# Shaping a minibinder against a single-stranded DNA-binding protein

The target was the single-stranded DNA-binding protein from Bacteroidales.

Target sequence: MNKVMLIGNVGQDPEIRYVDQGVAVARVRLATTERGYTLQNGTQVPDHTDWHNVILWRRLAEIVEKYVHKGDKLYIEGRIRYTSYDDKQGQRRYMTEIWADNMELLTPKSSTNAQVAPEPVAEQPQVDSKTDEDLPF

Starting binder sequence: GLEEAYKLFLRAMEGDEDAAEQFADAIAEMLKNEDDDAIDKFHEQYQAPDFIDVLFRGVDRRRARRQ

Modelled complex:
């Protein structure tokens, strides 16, 4: 089994390309942070952040293009890929990527919620505030 | 197929920008026909490092050359 699950924040706006004939691919730089803590003896363990290169294809890449921006929180599920090679200068290059199989958007739409909340569709059935169901019983 | 795409990838890794563009075209063709399986098979068979970077270079070069 090769399975990786990450929850993290997007470190920069995603890189999006359409391969010829409309097939999308995206690269997302995702930060995961392990919170620090204090041991009973008072020793402090600091926060630790790791950076991941996440690769998404097709519909996932299209969702990234439309909805994902720097700072957004994502759930990523996929497979880890390790590669290395020697370049022309003889330097060893290393790649570690997460190839996504699934993604969920976790960023609360707080600013978007404010925009949606003012929308006149606030005629939602919640007109209950004007009903007399709050009788003094 | 896969072998032809890998040969293009190798040339692109050596700096051949026309090969990078042709590699992007080959990947696009495989994805139209065999979705995610083709890309997984390519990676499993050749373990091509930086292949996403080469793909991005190919797409960007094609746009620059066409205009």
């Amino acid at each position: 089994m090769n399975k990786v699950m990450l929850i993290g924040n997007v470190g920069q706006d995603p890189e999006i390309r359409y391969v010829d004939q409309g097939v999308a691919v995206a690269r997302v730089r995702l930060a995961t942070t392990e919170r620090g803590y204090t041991l009973q003896n008072g020793t402090q363990v600091p926060d630790h952040t790791d950076w991941h290169n996440v690769i998404l294809w097709r519909r996932l890449a299209e969702i990234v293009e439309k909805y994902v921006h720097k700072g957004d929180k994502l759930y990523i599920e996929g497979r880890i890929r390790y590669t290395s090679y020697d370049d022309k200068q003889g330097q060893r290059r290393y790649m570690t990527e997460i190839w996504a199989d699934n993604m969920e958007l976790l960023t609360p739409k707080s600013s978007t919620n404010a925009q949606v909340a003012p929308e006149p569709v606030a005629e939602q059935p919640q007109v209950d505030s004007k009903t007399d169901e709050d009788l003094p019983f | 197929g896969l072998e032809e795409a890998y040969k293009l990838f190798l040339r692109a890794m050596e700096g051949d920008e026309d090969a990078a563009e042709q590699f992007a075209d080959a990947i696009a063709e495989m994805l139209k026909n065999e979705d995610d399986d083709a890309i997984d098979k390519f990676h499993e068979q050749y373990q091509a490092p930086d292949f996403i970077d080469v793909l991005f270079r190919g797409v960007d070069r094609r746009r620059a050359r066409r205009q």

All structures and outcomes described here were predicted by computation, and none was measured in an experiment.

## Helix 3 and the target's tryptophans

The first design combined Glu34Tyr in binder helix 2, Asp36Leu in helix 3 and Ala48Met in the following loop. The starting binder could not be placed reliably on the target, so the old residues had no assignable contacts. The modelled interface improved greatly, and this design became the baseline. Leu36 rested against target Trp57, while Tyr34 and Met48 only grazed target Arg58 and Thr83, respectively. Replacing a carboxylate with a hydrophobic group beside an indole ring plausibly helped, although no substitution was tested alone.

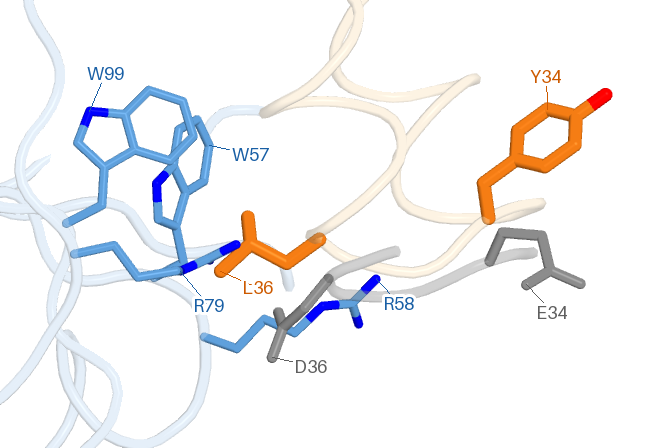
Asp36Leu and Glu34Tyr, with old side chains in gray, new ones in orange, and target Trp57, Arg58, Arg79 and Trp99 in blue. Dashes in these pictures mark polar contacts in a single prediction; the text follows the consensus of the predictions, so the two can differ.

Gln47Arg changed a loop residue that lay against target Thr83 and hydrogen-bonded to the backbone of target Ser84. The design came out behind in the prediction. Arg47 bonded to the backbone of target Tyr82 instead, and binder Ile27, Leu31 and Ile39 lost contacts with target Trp57 or Trp99. The longer side chain may have shifted the binder away from these rings.

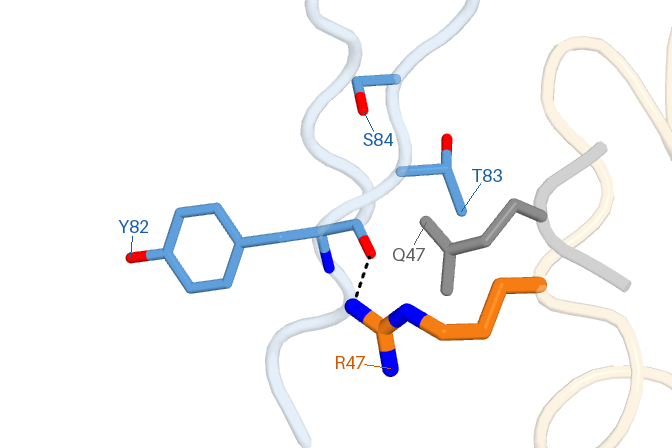
Gln47Arg beside target Tyr82, Thr83 and Ser84.

Tyr6Gln, Ile39His and Gln47Ile were made together. Tyr6, in helix 1, had no lasting target contact, Ile39 touched target Trp57 and Trp99, and Gln47 met target Thr83 and Ser84. The modelled interface deteriorated severely, leaving no dependable pose. A polar residue against the tryptophans and the loss of the glutamine's hydrogen bond were both possible causes.

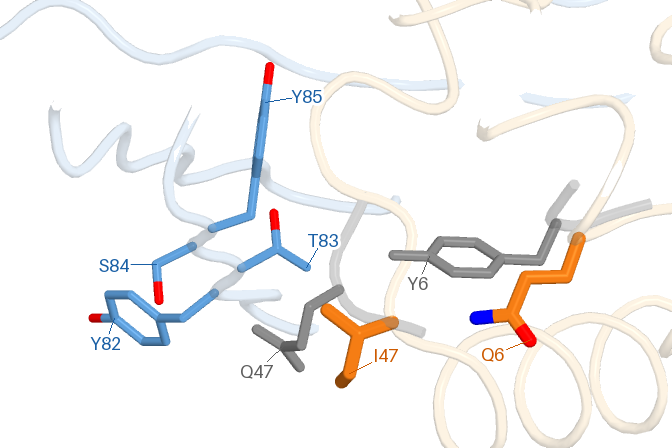
Gln47Ile and Tyr6Gln, shown with target Tyr82, Thr83, Ser84 and Tyr85.

## The binder loop beside target Tyr85

Asp50Phe replaced a loop residue that formed a salt bridge with target Arg93. This substitution was expected to enhance affinity and joined the baseline. Phe50 packed against target Tyr85, Met95 and Leu135. Elsewhere, binder Met13 reached target Phe137, while binder Ile27 left target Trp57 and binder Val59 left target Val19. Reaching the surface around Tyr85 was apparently worth more than the short aspartate's salt bridge.

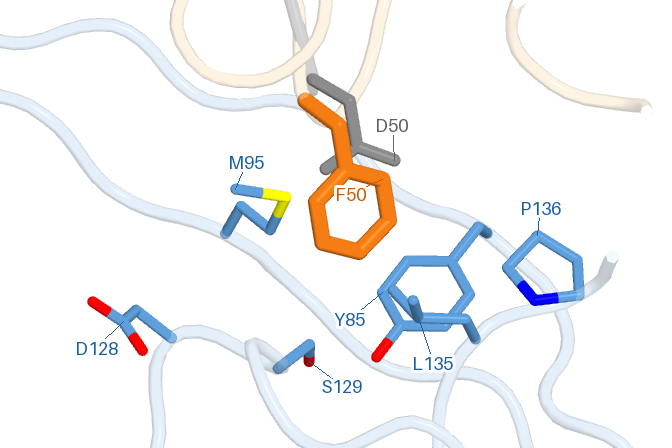
Asp50Phe near target Tyr85, Met95 and Leu135, with the old binder laid onto the new pose.

The next design carried Lys32Arg, Asp40Ala and Phe50His. Lys32 in helix 2 had no steady partner, Asp40 in helix 3 paired with target Arg79 and Arg81, and Phe50 covered target Tyr85, Met95 and Leu135. Predicted affinity was essentially unchanged, and the baseline stayed. Arg32 formed a salt bridge with target Asp20, Ala40 touched target Trp99, and His50 kept Tyr85 and Met95 but not Leu135. Gains and losses may have cancelled.

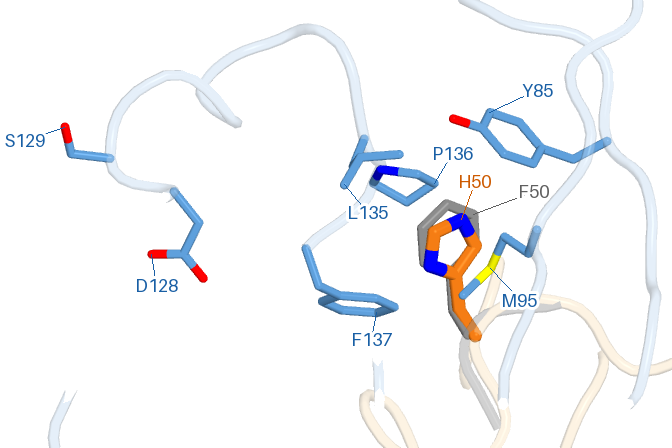
Phe50His with target Tyr85, Met95, Leu135 and Phe137.

Leu36Asp, Gln45Lys and Phe50Asn followed. Leu36 lay against target Trp57 and Arg58, Gln45 in helix 3 had no regular contact, and Phe50 occupied the target's Tyr85 patch. In the prediction, this design fell behind. Asp36 paired with Arg58 but gave up the tryptophan, Lys45 found no partner, and Asn50 only brushed target Tyr85 and Met95. The new salt bridge probably could not repay the packing lost at two sites.

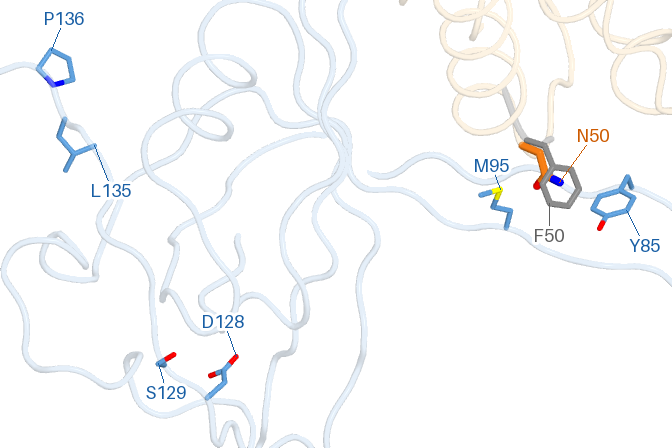
Phe50Asn with target Tyr85, Met95 and Leu135.

Another design joined Leu36Asp and Phe50Asp, at those same two packing sites, to His43Phe. His43, in helix 3, hydrogen-bonded to target Arg81 and leaned on both it and target Trp99. The modelled interface deteriorated. Phe43 reached target Trp57 and Trp99, but Asp36 again traded packing for a salt bridge, and Asp50 retained only target Met95. The two aspartates may have masked any benefit of the new ring.

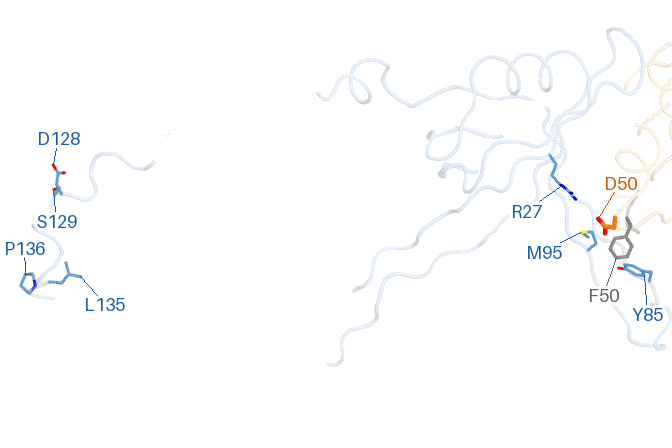
Phe50Asp with target Arg27, Tyr85, Met95 and Leu135.

## Helices and loop against the target's strands

Leu55Tyr altered a helix 4 residue that touched target Val19 and Trp57. It was expected to reduce affinity. Tyr55 instead lay on target Val25 and hydrogen-bonded to the backbone of target Val23, while binder Arg62 lost its bond to the backbone of target Tyr18. The larger, more polar side chain seemed not to fit the leucine's space.

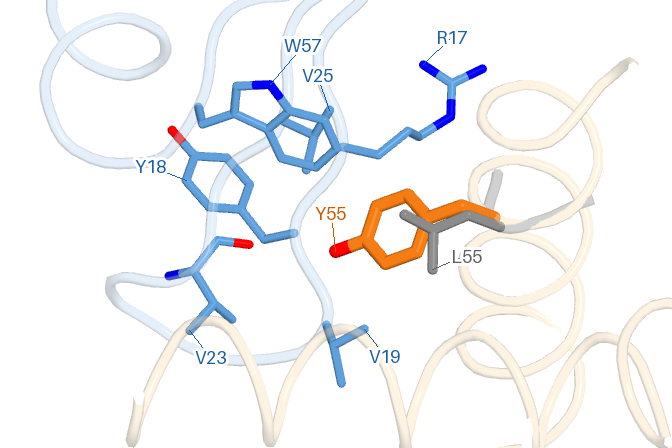
Leu55Tyr among target Val19, Val23, Val25 and Trp57.

Ile27Ala and Pro49Ser were then combined with Leu55Tyr. In the baseline, Ile27 in helix 2 shared target Val19 with Leu55, and Pro49 in the loop sat on target Thr83 and Tyr85. The design came out far behind in the prediction, with no reliable placement. Since the tyrosine alone had cost less, weaker packing at binder position 27, 49 or both probably added to the damage.

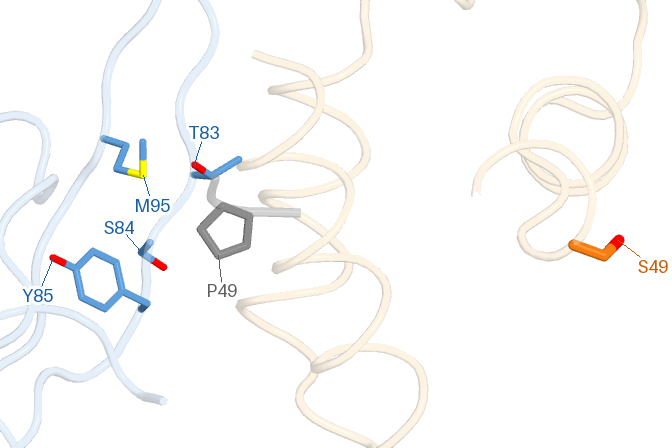
Pro49Ser near target Thr83, Tyr85 and Met95, with the variant laid onto the earlier design's pose.

Pro49Leu changed only that proline on target Thr83 and Tyr85. The modelled interface deteriorated sharply. Leu49 kept both contacts and added target Ser84 and Met95, but binder Met13, His43 and Gln47 lost their packing against target Phe137, Arg81 and Thr83, respectively. Proline restricts the backbone, so it may have held the loop in a shape on which other contacts depended.

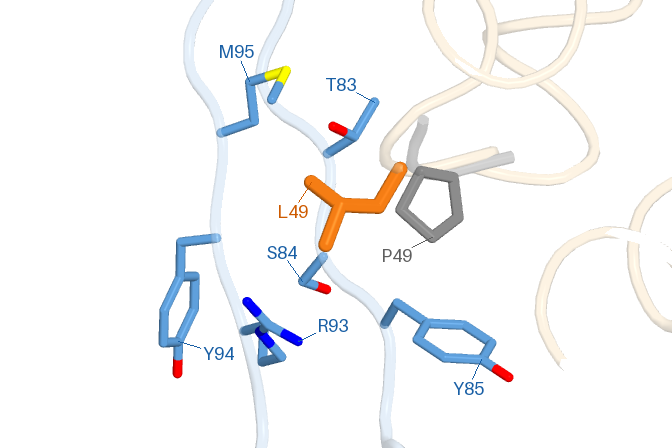
Pro49Leu against target Thr83, Ser84, Tyr85 and Met95.

Glu44Lys reversed the charge of a helix 3 residue that lay along target Arg81 and formed a salt bridge with it. The prediction came out about level, so the baseline was kept. Lys44 sat near the like charges of target Arg79 and Arg81, and the contacts did not explain why this was tolerated.

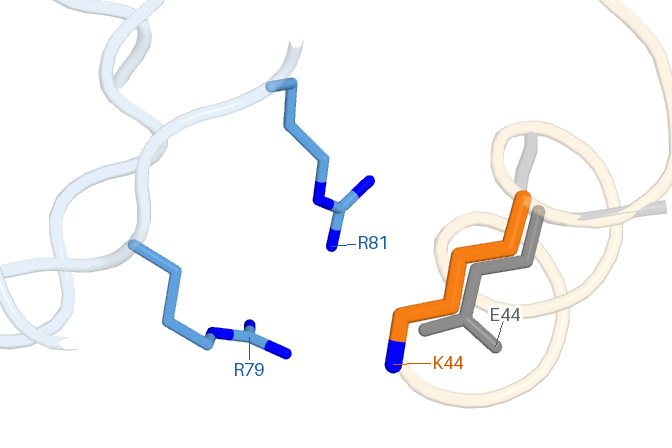
Glu44Lys beside target Arg79 and Arg81.

Leu31Val, Asp35Val and Phe50Leu came as a set. Leu31 in helix 2 touched target Val23, Asp35 in the adjoining loop skimmed target Arg58, and Phe50 lay on the target's Tyr85 patch. The set was expected to reduce affinity greatly, and no trustworthy pose emerged. Smaller side chains at positions 31 and 50, or a branched residue in the short loop, could have been responsible.

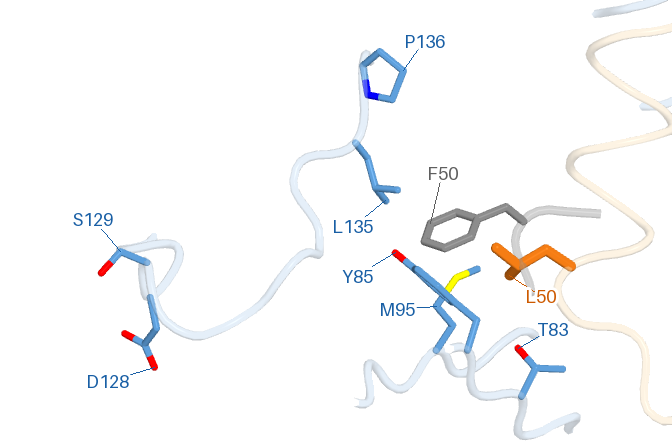
Phe50Leu with target Thr83, Tyr85, Met95 and Leu135.

Ile27Gly removed the helix 2 side chain that rested on target Val19. The prediction put this design far behind. Gly27 made no persistent contact, and binder Ile39 came away from target Trp57 and Trp99, although a few contacts formed elsewhere. Glycine offers little packing and tends to destabilize helices, which might explain an effect spreading so far.

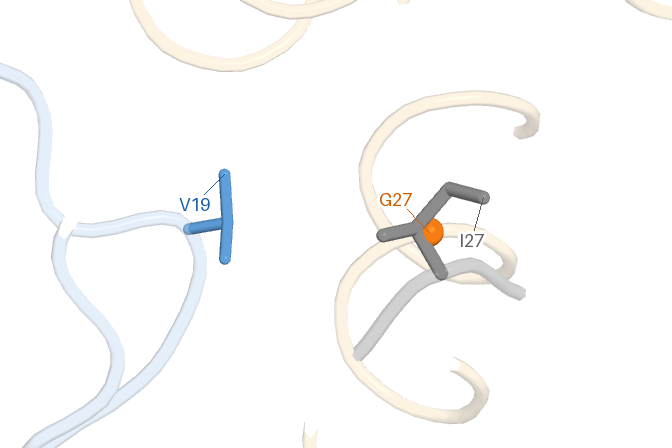
Ile27Gly next to target Val19.

## Charged residues around the hydrophobic patch

Lys32Arg, Asp40Ala and Gln45Lys made up the next design. Of the old residues, only Asp40 had steady partners, target Arg79 and Arg81. The modelled interface improved, and all three substitutions entered the baseline. Arg32 formed a salt bridge with target Asp20, while Ala40 packed against target Trp99 and made a backbone hydrogen bond to Arg81. Binder Asp37 took over the pairing with Arg79, binder Ile52 reached target Trp57, and Lys45 stayed free.

The first two substitutions had brought no net gain alongside Phe50His. Either the histidine had offset their benefit, or Lys45 helped here without a direct contact.

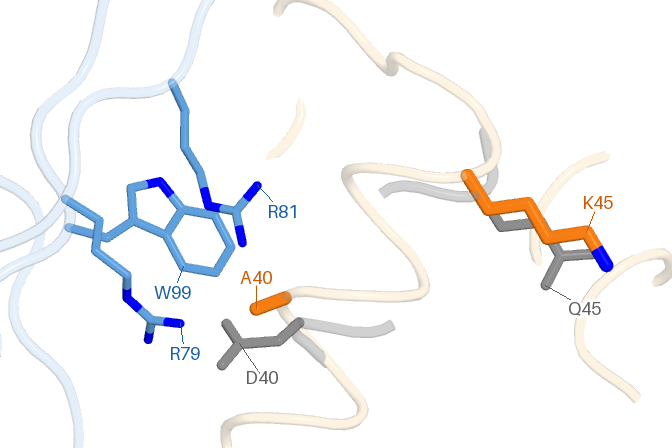
Asp40Ala and Gln45Lys, shown with target Arg79, Arg81 and Trp99.

Leu31Gln, Asp37Gln and Val59Pro spanned three helices. Leu31 now touched target Val23 and Trp57, Asp37 paired with target Arg79, and Val59 lay on target Arg17 and Tyr18. Expected affinity dropped steeply, and the binder could no longer be placed with confidence. Proline may have distorted helix 4, though the glutamines also removed a hydrophobic side chain and a paired charge.

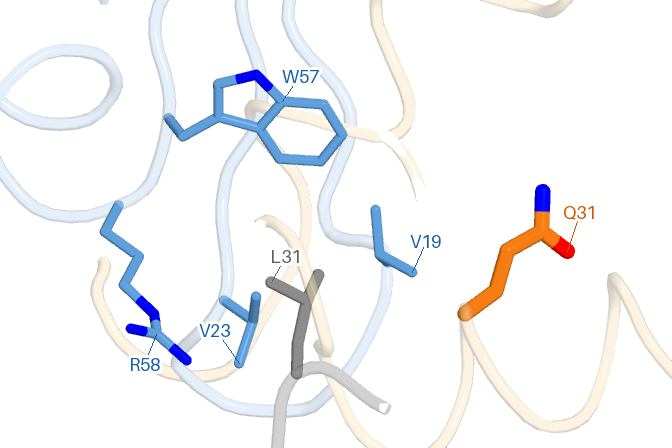
Leu31Gln near target Val19, Val23, Trp57 and Arg58, with the variant laid onto the earlier design's pose.

Phe51Tyr, Asp53Glu and Arg62Asp all lay in helix 4. Phe51 contacted target Trp57 and Trp99, Asp53 paired with target Arg27, and Arg62 hydrogen-bonded to the backbone of target Tyr18 and Val19. This design finished far behind in the prediction and had no settled pose. Aspartate cannot donate hydrogen bonds as arginine does, which offered one explanation, but the two conservative substitutions could not be cleared.

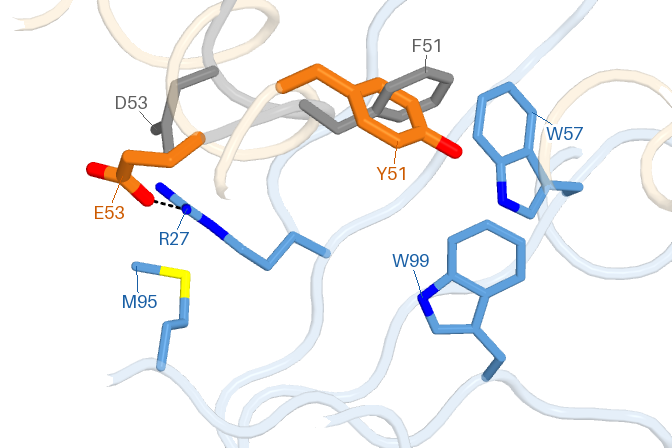
Asp53Glu and Phe51Tyr with target Arg27, Trp57, Met95 and Trp99.

Asp35Gly, Ile39Val and Phe50Glu were introduced together. Asp35 only just met target Arg58, Ile39 lay on target Trp57 and Trp99, and Phe50 touched target Tyr85 and Met95. The design came out ahead in the prediction and became the baseline. Gly35 remained marginal to the interface, Val39 kept both tryptophans, and Glu50 lay against Tyr85 and hydrogen-bonded to it. Binder His43 and Gln47 gained contact with target Thr83, while binder Phe51 left Trp99 and binder Asp37 lost its salt bridge. Glutamate may have been long enough to engage Tyr85 without a ring, but its share of the gain was not isolated.

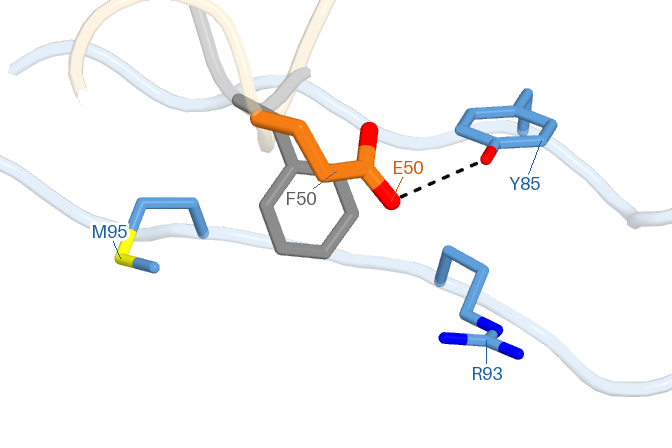
Phe50Glu beside target Tyr85, Arg93 and Met95.

Tyr34Glu, Ala40Asp and Glu50Asp restored three starting residues. Tyr34 had no steady contact, Ala40 met target Arg81 and Trp99, and Glu50 engaged target Tyr85. The combination was expected to reduce affinity. Glu34 found no partner, Asp40 paired with target Arg79 and Arg81 while still touching Trp99, and Asp50 left Tyr85 for target Arg93. Added salt bridges again did not mean a better prediction, and the loss of Tyr85 was a plausible cause, consistent with the lone Asp50Phe substitution.

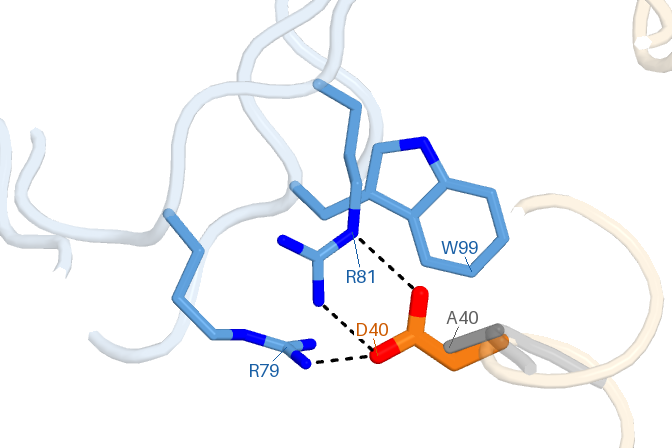
Ala40Asp with target Arg79, Arg81 and Trp99.

## The interface as a whole

The best design carried Lys32Arg, Glu34Tyr, Asp35Gly, Asp36Leu, Ile39Val, Asp40Ala, Gln45Lys, Ala48Met and Asp50Glu. It came out far ahead of the starting binder in the prediction, with a confidently modelled interface.

Final binder sequence: GLEEAYKLFLRAMEGDEDAAEQFADAIAEMLRNYGLDAVAKFHEKYQMPEFIDVLFRGVDRRRARRQ

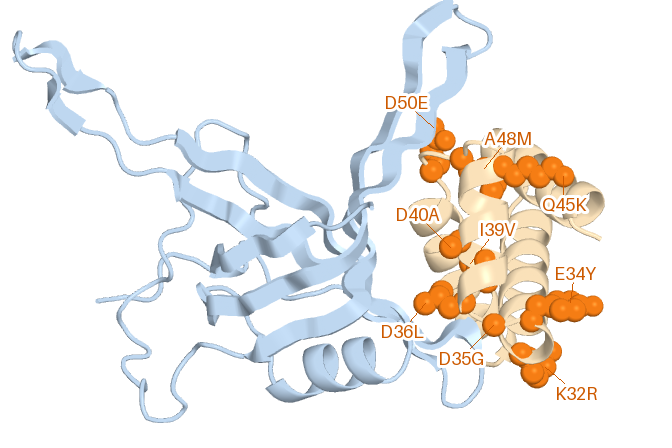
The whole final complex, with the target in pale blue, the binder in pale orange and side chains that differ from the start as orange spheres.

The predictions favored hydrophobic cover for the target's tryptophans. Binder Leu31, Leu36, Val39, Phe51 and Leu55 surrounded target Trp57, while binder Val39, Ala40 and His43 met target Trp99. Along the target strand from Thr83 to Tyr85, they favored a binder loop with glutamine at 47, proline at 49 and a side chain at 50 that engaged Tyr85, as phenylalanine and glutamate did.

Polar contacts bordered this core. Binder Glu14, Arg32, Asp53 and Asp60 paired with target Lys88, Asp20, Arg27 and Arg17, respectively, and binder Arg62 bonded to the target backbone, although none was tested alone.

The clearest things to avoid in the binder, each disfavored as a single difference, were glycine at 27, arginine at 47, leucine at 49, aspartate at 50 and tyrosine at 55. Polar residues at 31, 36 or 39, proline at 59 and aspartate at 62 were suspect only from combinations. Overall, the predictions favored well-fitted packing and a preserved backbone shape over additional salt bridges.